# Mutating a minibinder against a DUF2007 domain-containing protein

The target was a DUF2007 domain-containing protein from Acidimicrobiales.

Target sequence: MGWFARRKAAGVEHEEHEEPVVIDLGLQKGFEVEYQVSRLHELGLEVFLLAQSENPRLGDLFPKHCRLYVPPADVPRVRAELEAVGLL

Starting binder sequence: SREVILQMVREMAIEIRQAKAAGKSREERREMVEKRAKFLRKYSRSFSREEVEELIRGLEREV

Co-folded model of the target and the binder:
């Protein structure tokens, strides 16, 4: 229960319901990013990967434009994890 | 902001369309929509529940 539901001292809930932050990963091999996203999920970080191919006729081995949608509270941790593996 | 969610939904729709073009099964594409709908319902608080369900129906139309 450590994701988006947390208490502030003032008890204001709306700040914790802000929309996800996008982290643009640029062109990446999709399977490499999917592997790292799976690791983030194991850490309890609820991120959502969206990957677009510039040419949809190409196979999954070609680079895709990857964007990661991240809960605001988790952004610092997610950035640190991605930097550690060279995706940022 | 609502713009981040709208952009995310556009990207989700593209992904489902690309999965269809790549020959993914209808069941597989419905699972894609289900996972995305779960995320949208959690993280689209600036949209009303009715607005979120309409966005999800848009994704279902891509299946």
């Amino acid at each position: 229960m450590g994701w988006f539901a947390r208490r502030k001292a003032a008890g204001v809930e709306h700040e914790e319901h802000e929309e996800p932050v996008v982290i643009d990963l640029g062109l990446q091999k999709g399977f490499e990013v999917e592997y790292q996203v799976s690791r983030l999920h194991e850490l309890g970080l609820e991120v959502f990967l969206l990957a677009q191919s510039e040419n949809p006729r190409l196979g999954d081995l070609f680079p895709k434009h990857c964007r990661l949608y991240v809960p605001p509270a988790d952004v610092p941790r997610v950035r640190a994890e991605l930097e550690a593996v060279g995706l940022l | 902001s609502r713009e981040v969610i709208l952009q995310m939904v556009r990207e989700m729709a593209i992904e489902i369309r690309q999965a269809k073009a790549a020959g993914k099964s209808r069941e597989e594409r419905r699972e894609m929509v289900e996972k995305r709908a779960k995320f949208l319902r959690k993280y689209s608080r600036s949209f009303s529940r009715e607005e979120v369900e309409e966005l999800i129906r848009g994704l279902e139309r891509e299946v």

All structures and effects on binding described here were predicted by computer, and none was measured.

## Glutamate in place of Tyr43

Glutamate in place of Tyr43, in the binder's second helix, reduced predicted binding. The mutation traded an aromatic ring for a negative charge. Neither the starting design nor the variant could be placed reliably on the target, so no particular contact could be blamed.

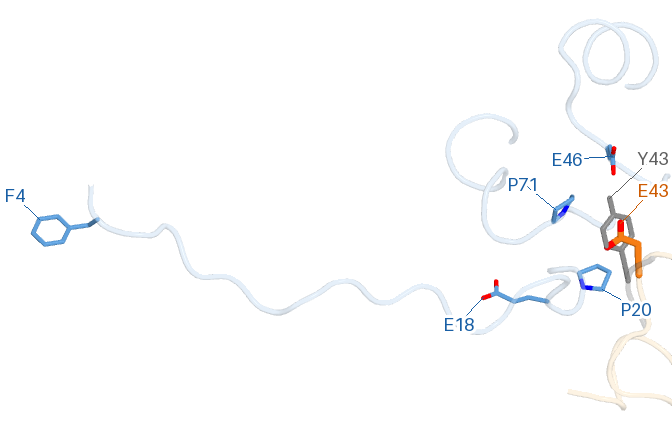
Glutamate in place of binder Tyr43, with the old side chain gray, the new one orange, and target residues including Pro20, Glu46 and Pro71 blue. The close-ups each come from a single predicted structure, whose polar contacts are dashed; some don't hold up in repeat predictions, and the text doesn't count them.

## Lysine in place of Arg45

Predicted binding was unchanged with lysine in place of Arg45, a loop residue of the binder. Both side chains are long and positively charged, and this conservative exchange left the binder's position just as uncertain.

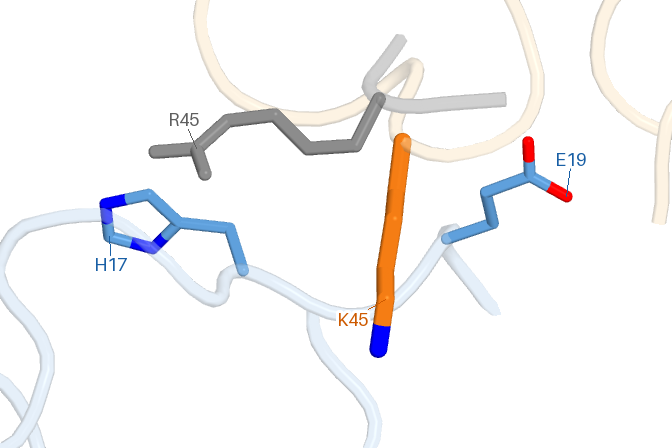
Lysine in place of binder Arg45, with target His17 and Glu19.

## Glutamine in place of Glu15

Glutamine in place of Glu15, in the binder's first helix, made no real difference to predicted binding. It removed a charge while keeping the side chain's size and polarity. There was still no dependable model of the complex.

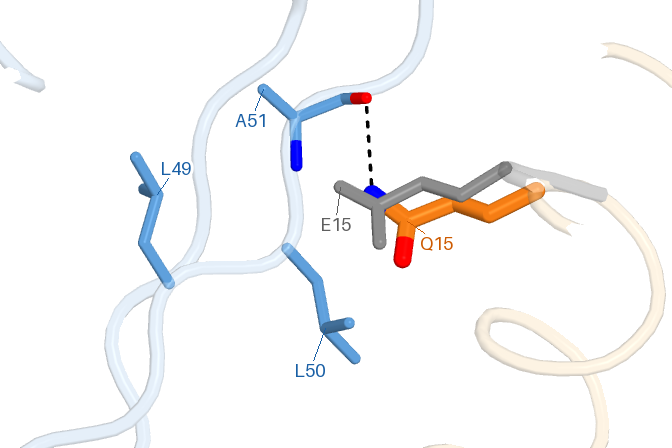
Glutamine in place of binder Glu15, with target Leu49, Leu50 and Ala51.

## Arginine in place of Ser1

With arginine in place of Ser1, predicted binding stayed about the same. Adding a long, positive side chain at the binder's amino terminus did not settle how the proteins met.

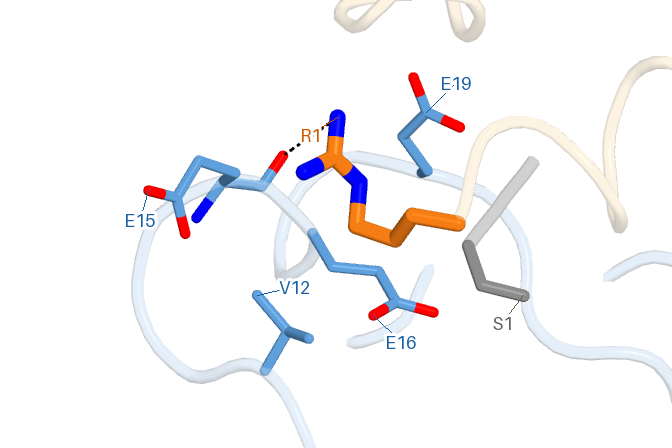
Arginine in place of binder Ser1, with target Val12, Glu15, Glu16 and Glu19.

## Aspartate in place of Ser44

Aspartate in place of Ser44, in the loop after the binder's second helix, reduced predicted binding. The target has a glutamate-rich stretch that could repel an added negative charge, but without a trustworthy placement this remained a guess.

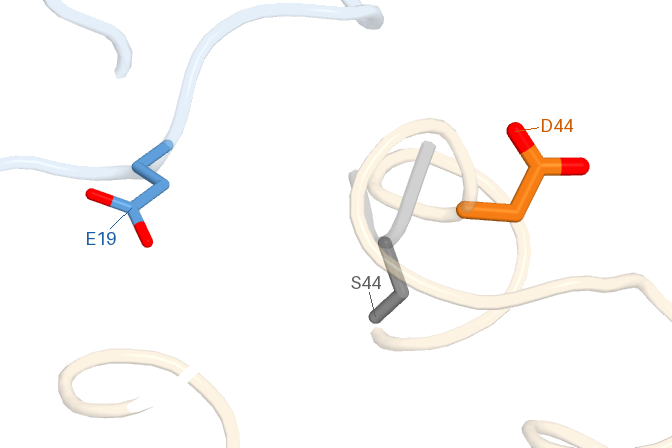
Aspartate in place of binder Ser44, with target Glu19.

## Serine in place of Gln18

Serine in place of Gln18 left predicted binding unchanged. This shortened a polar side chain in the binder's first helix. With the complex unresolved before and after, the result said little about the position's role.

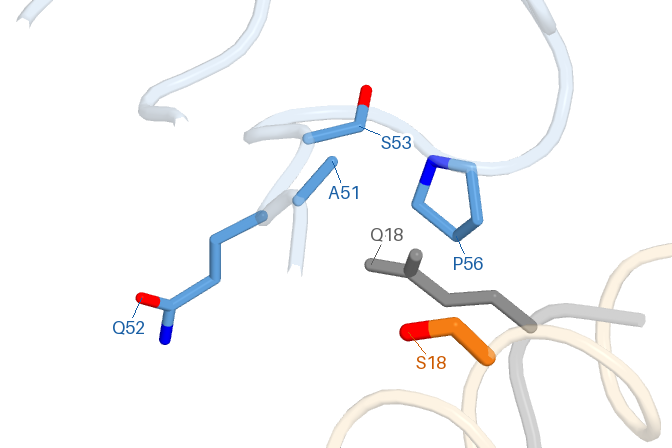
Serine in place of binder Gln18, with target Ala51, Gln52, Ser53 and Pro56.

## Phenylalanine in place of Val4

Predicted binding fell with phenylalanine in place of Val4, near the start of the binder's first helix. An aromatic ring needs much more room than valine, though the models were too uncertain to show whether crowding was the cause.

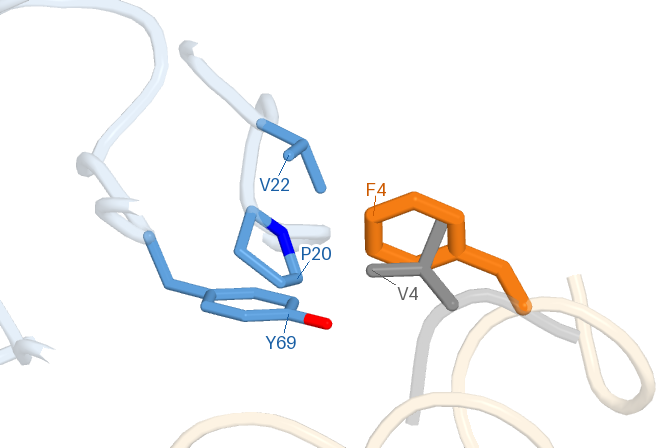
Phenylalanine in place of binder Val4, with target Pro20, Val22 and Tyr69.

## Isoleucine in place of Met8

Isoleucine in place of Met8, in the binder's first helix, lowered predicted binding. Both are hydrophobic, but isoleucine branches close to the backbone and is less flexible and less suited to helices. No reliable contacts were available to explain the loss.

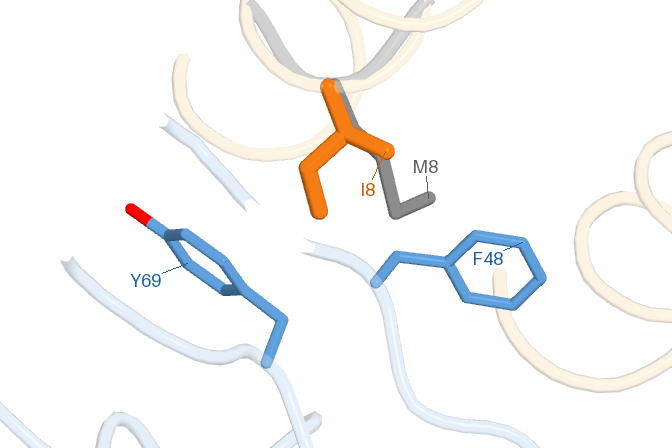
Isoleucine in place of binder Met8, with the old binder laid onto the new pose and target Phe48 and Tyr69 shown.

## Aspartate in place of Phe39

Aspartate in place of Phe39, in the binder's second helix, left predicted binding about where it was. Swapping a hydrophobic ring for a small acid is drastic, but a design with no settled interface may have had little to lose.

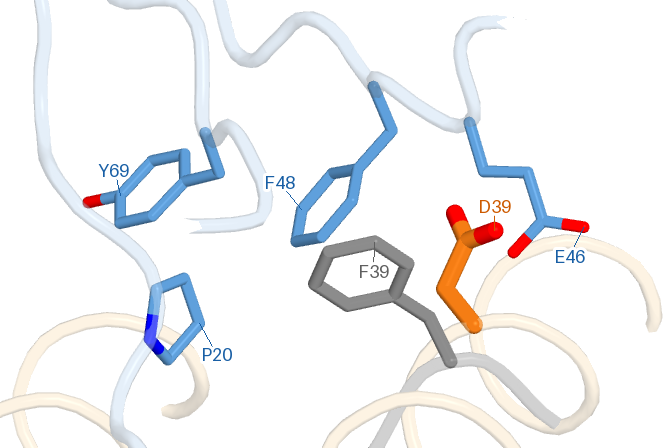
Aspartate in place of binder Phe39, with target Pro20, Glu46, Phe48 and Tyr69.

## Glutamate in place of Lys42

With glutamate in place of Lys42, predicted binding was reduced. This reversed a charge in the binder's second helix. Repulsion from the target's acidic residues was plausible, but neither design docked convincingly enough to show it.

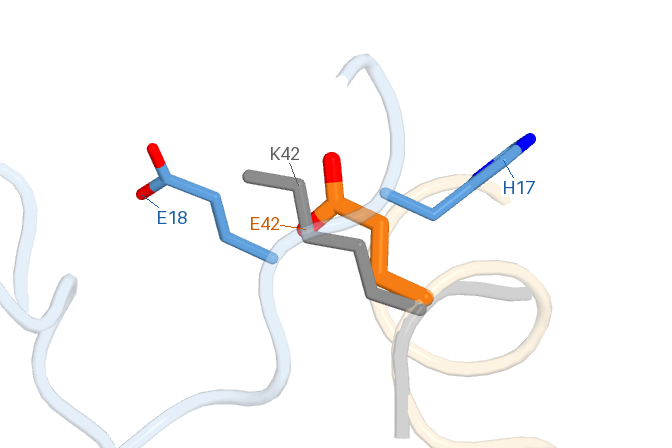
Glutamate in place of binder Lys42, with the old binder laid onto the new pose and target His17 and Glu18 shown.

## Methionine in place of Phe39

Methionine in place of Phe39 had no clear effect on predicted binding. It kept the binder position hydrophobic while removing the ring, and the placement stayed uncertain. The starting sequence was still the best design so far.

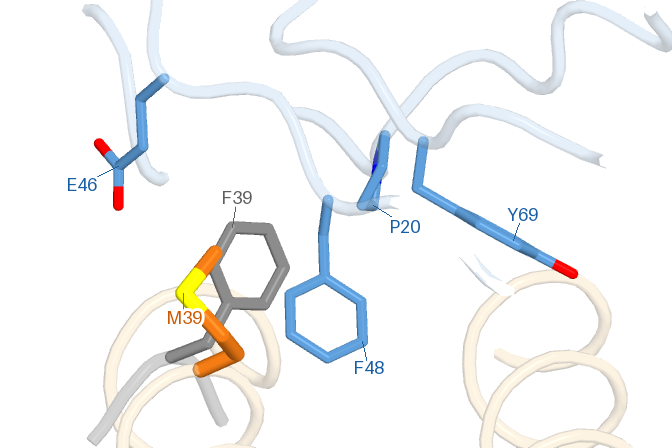
Methionine in place of binder Phe39, with target Pro20, Glu46, Phe48 and Tyr69.

## Isoleucine in place of Ala21

Isoleucine in place of Ala21, in the binder's first helix, improved predicted binding. The binder now took up a well-defined position, with Ile21 resting against Pro56 and Arg57 in a target helix. A larger hydrophobic side chain can cover a proline ring and the hydrocarbon part of an arginine, which probably helped anchor the binder. This variant became the best design so far, and Ile21 was carried forward.

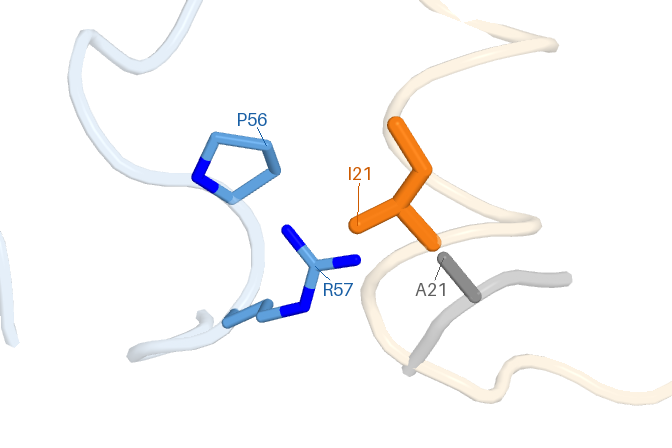
Isoleucine in place of binder Ala21, with target Pro56 and Arg57.

## Phenylalanine in place of Glu15

Phenylalanine in place of Glu15 greatly reduced predicted binding. In the best design so far, the binder's Glu15 lay against target Leu50 and hydrogen bonded to the backbone of target Ala51, both in a strand. With phenylalanine, the binder no longer had a reliable placement.

The ring could not make that hydrogen bond and may also have been too bulky. Glutamine, which can hydrogen bond, had been tolerated here, although only in a design without a defined interface.

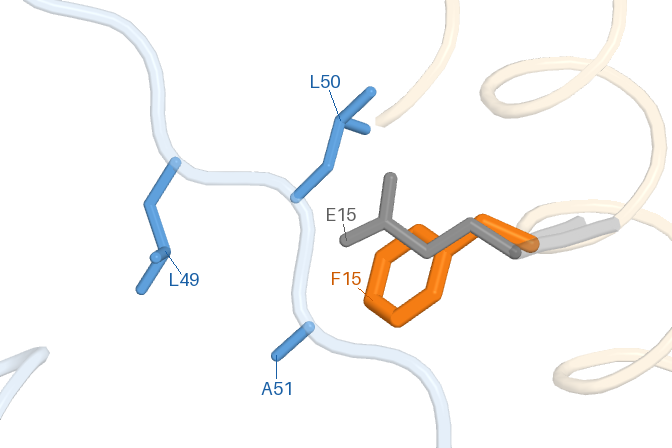
Phenylalanine in place of binder Glu15, with target Leu49, Leu50 and Ala51.

## Isoleucine in place of Arg45

Predicted binding held steady with isoleucine in place of Arg45. The binder's arginine had touched target Glu16 and His17 and hydrogen bonded to the Glu16 backbone. Isoleucine lost that bond and lay along target His17, Glu18 and Glu19, while binder Met8 gained contact with target Pro20. The gains may have offset the loss, and the mutation was not kept.

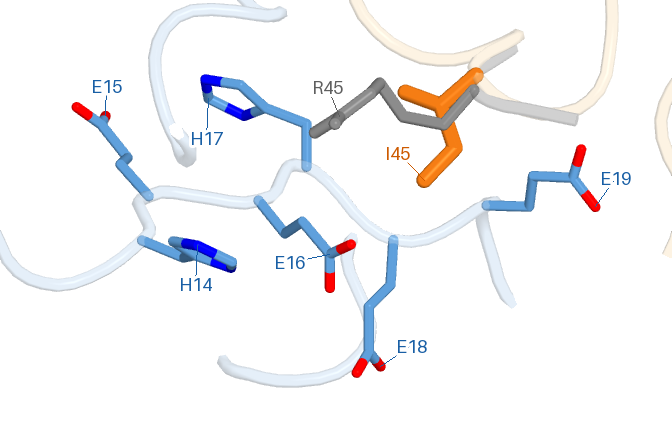
Isoleucine in place of binder Arg45, with target residues His14 through Glu19.

## Valine in place of Ile21

Valine in place of Ile21 left predicted binding essentially unchanged. The smaller binder side chain still met target Pro56 but no longer reached target Arg57. This suggested that covering the proline was the more useful part of isoleucine's role. Ile21 stayed in the design.

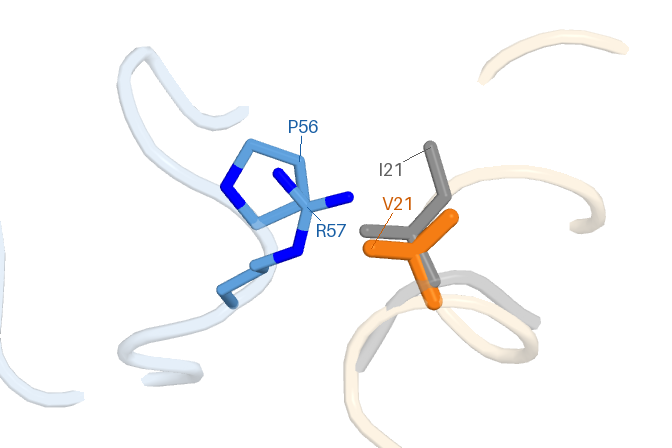
Valine in place of binder Ile21, with target Pro56 and Arg57.

## Tyrosine in place of Phe39

Predicted binding improved with tyrosine in place of Phe39. The binder's phenylalanine had nestled against target Pro20, Phe48 and Tyr69. Tyrosine kept the contact with Phe48 and formed hydrogen bonds to the backbone of target Glu46 and Tyr69. Binder Met8 also came into contact with target Pro20.

The likely advantage was a ring for the hydrophobic surface combined with a hydroxyl positioned to reach the target backbone. Neither aspartate nor methionine offered that combination, though both were tried before the binder had a defined placement. The variant carrying Ile21 and Tyr39 became the best design so far.

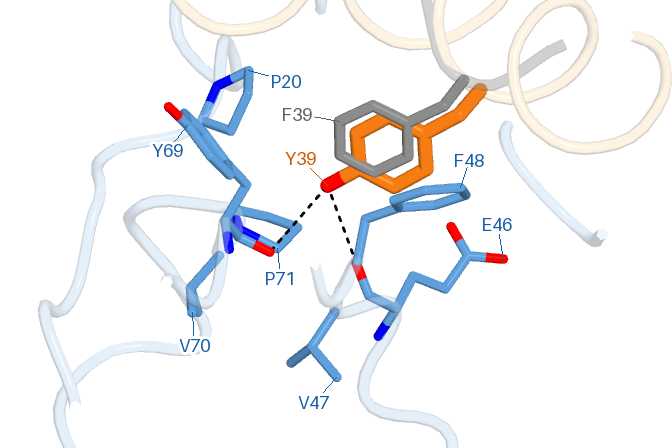
Tyrosine in place of binder Phe39, with target residues including Pro20, Glu46, Phe48 and Tyr69.

## Glutamine in place of Lys42

With glutamine in place of Lys42, predicted binding was unchanged. The binder's lysine had formed a salt bridge with target Glu46, whereas glutamine touched target His17. Binder Tyr39 lost its hydrogen bond to the target Glu46 backbone, and binder Glu11 lost contact with target Tyr69. Meanwhile, binder Met8 moved from target Pro20 to Phe48 and Leu50, and binder Val4 reached Pro20.

The salt bridge therefore seemed dispensable, perhaps because the new hydrophobic contacts compensated. A neutral residue was tolerated where a negative one had earlier done harm. Lys42 was retained.

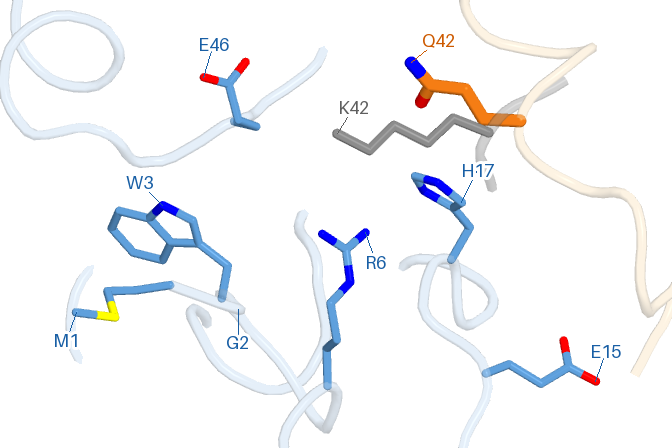
Glutamine in place of binder Lys42, with target residues including His17 and Glu46.

## Tyrosine in place of Arg45

Tyrosine in place of Arg45 produced no appreciable change in predicted binding. In the best design so far, the binder's backbone at this position hydrogen bonded to target Glu19. Tyrosine preserved that bond and added contacts with target His17, Glu18 and Glu19, without apparent benefit. As with lysine and isoleucine, the identity of this side chain seemed to matter little, and Arg45 remained.

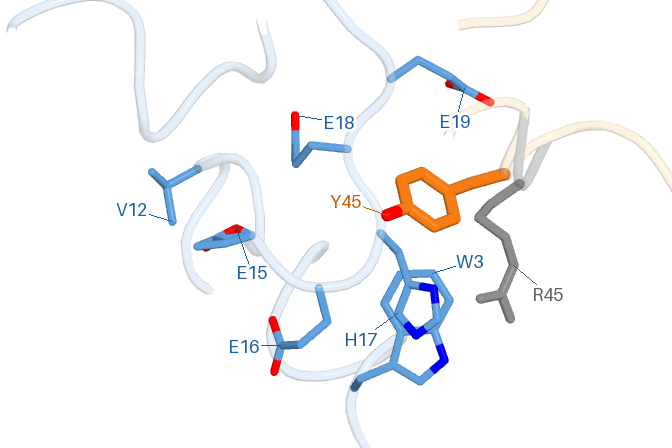
Tyrosine in place of binder Arg45, with target residues including His17, Glu18 and Glu19.

## Phenylalanine in place of Arg36

Phenylalanine in place of Arg36, in the binder's second helix, greatly improved predicted binding. Both side chains lay against target Phe48, so the partner stayed the same while the chemistry changed. An uncharged ring probably suited this hydrophobic strand surface better than arginine, whose charge is costly to shield from water.

The binder's first helix also gained contacts: Met8 with target Leu50, Glu11 with target Gln52, and Glu15 with target Ala51. The mutation may thus have seated both helices more snugly, and it was kept.

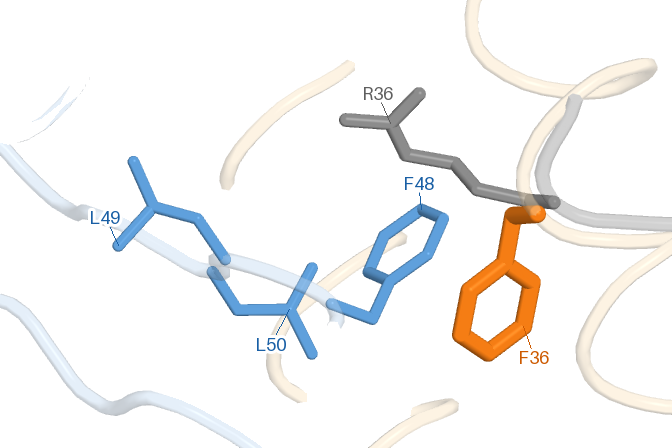
Phenylalanine in place of binder Arg36, with target Phe48, Leu49 and Leu50.

## The final design

The best design overall carried isoleucine in place of Ala21, phenylalanine in place of Arg36 and tyrosine in place of Phe39. Its predicted binding was greatly improved over the start, and its interface was modelled with confidence.

Final binder sequence: SREVILQMVREMAIEIRQAKIAGKSREERREMVEKFAKYLRKYSRSFSREEVEELIRGLEREV

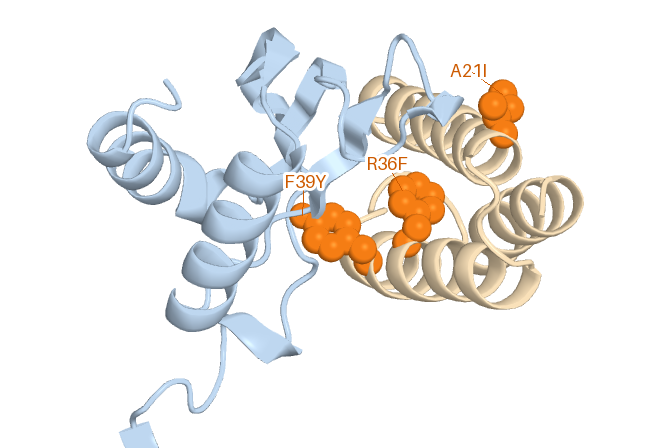
The whole final complex, with the target pale blue, the binder pale orange, and the side chains that differ from the start as orange spheres.

## What this target wants from a binder

The predictions favored hydrophobic cover for the target's strand surface around Phe48, Leu50 and Tyr69, together with nearby Pro20. The binder's second helix did best with phenylalanine at position 36 against target Phe48, and with tyrosine at 39, which joined ring contacts to hydrogen bonds with the target backbone. From the first helix, Val4, Met8 and Met12 covered more of this surface. At binder position 21, a branched hydrophobic residue, either isoleucine or valine, suited target Pro56.

Polar side chains were favored where they had partners. Binder Glu15 hydrogen bonded to the target Ala51 backbone, and binder Gln18 to the target Ser53 backbone. Binder Glu11 formed a salt bridge with target Arg67 and a hydrogen bond with target Tyr69. Of these, only position 15 was mutated in a well-defined complex, so the others' importance was less certain.

Along the target's acidic edge, binder Lys42 and Tyr43 engaged target Glu46, while binder Ser1, Arg45 and Ser46 hydrogen bonded to target Glu19. Position 45 accepted varied side chains, and position 42 did not need a positive charge.

Above all, the predictions disfavored phenylalanine at binder position 15. They also went against acidic residues at 42, 43 and 44, consistent with repulsion from the target's glutamates, and against phenylalanine at 4 and isoleucine at 8. These latter warnings were more tentative, because they came from designs that could not be reliably placed on the target.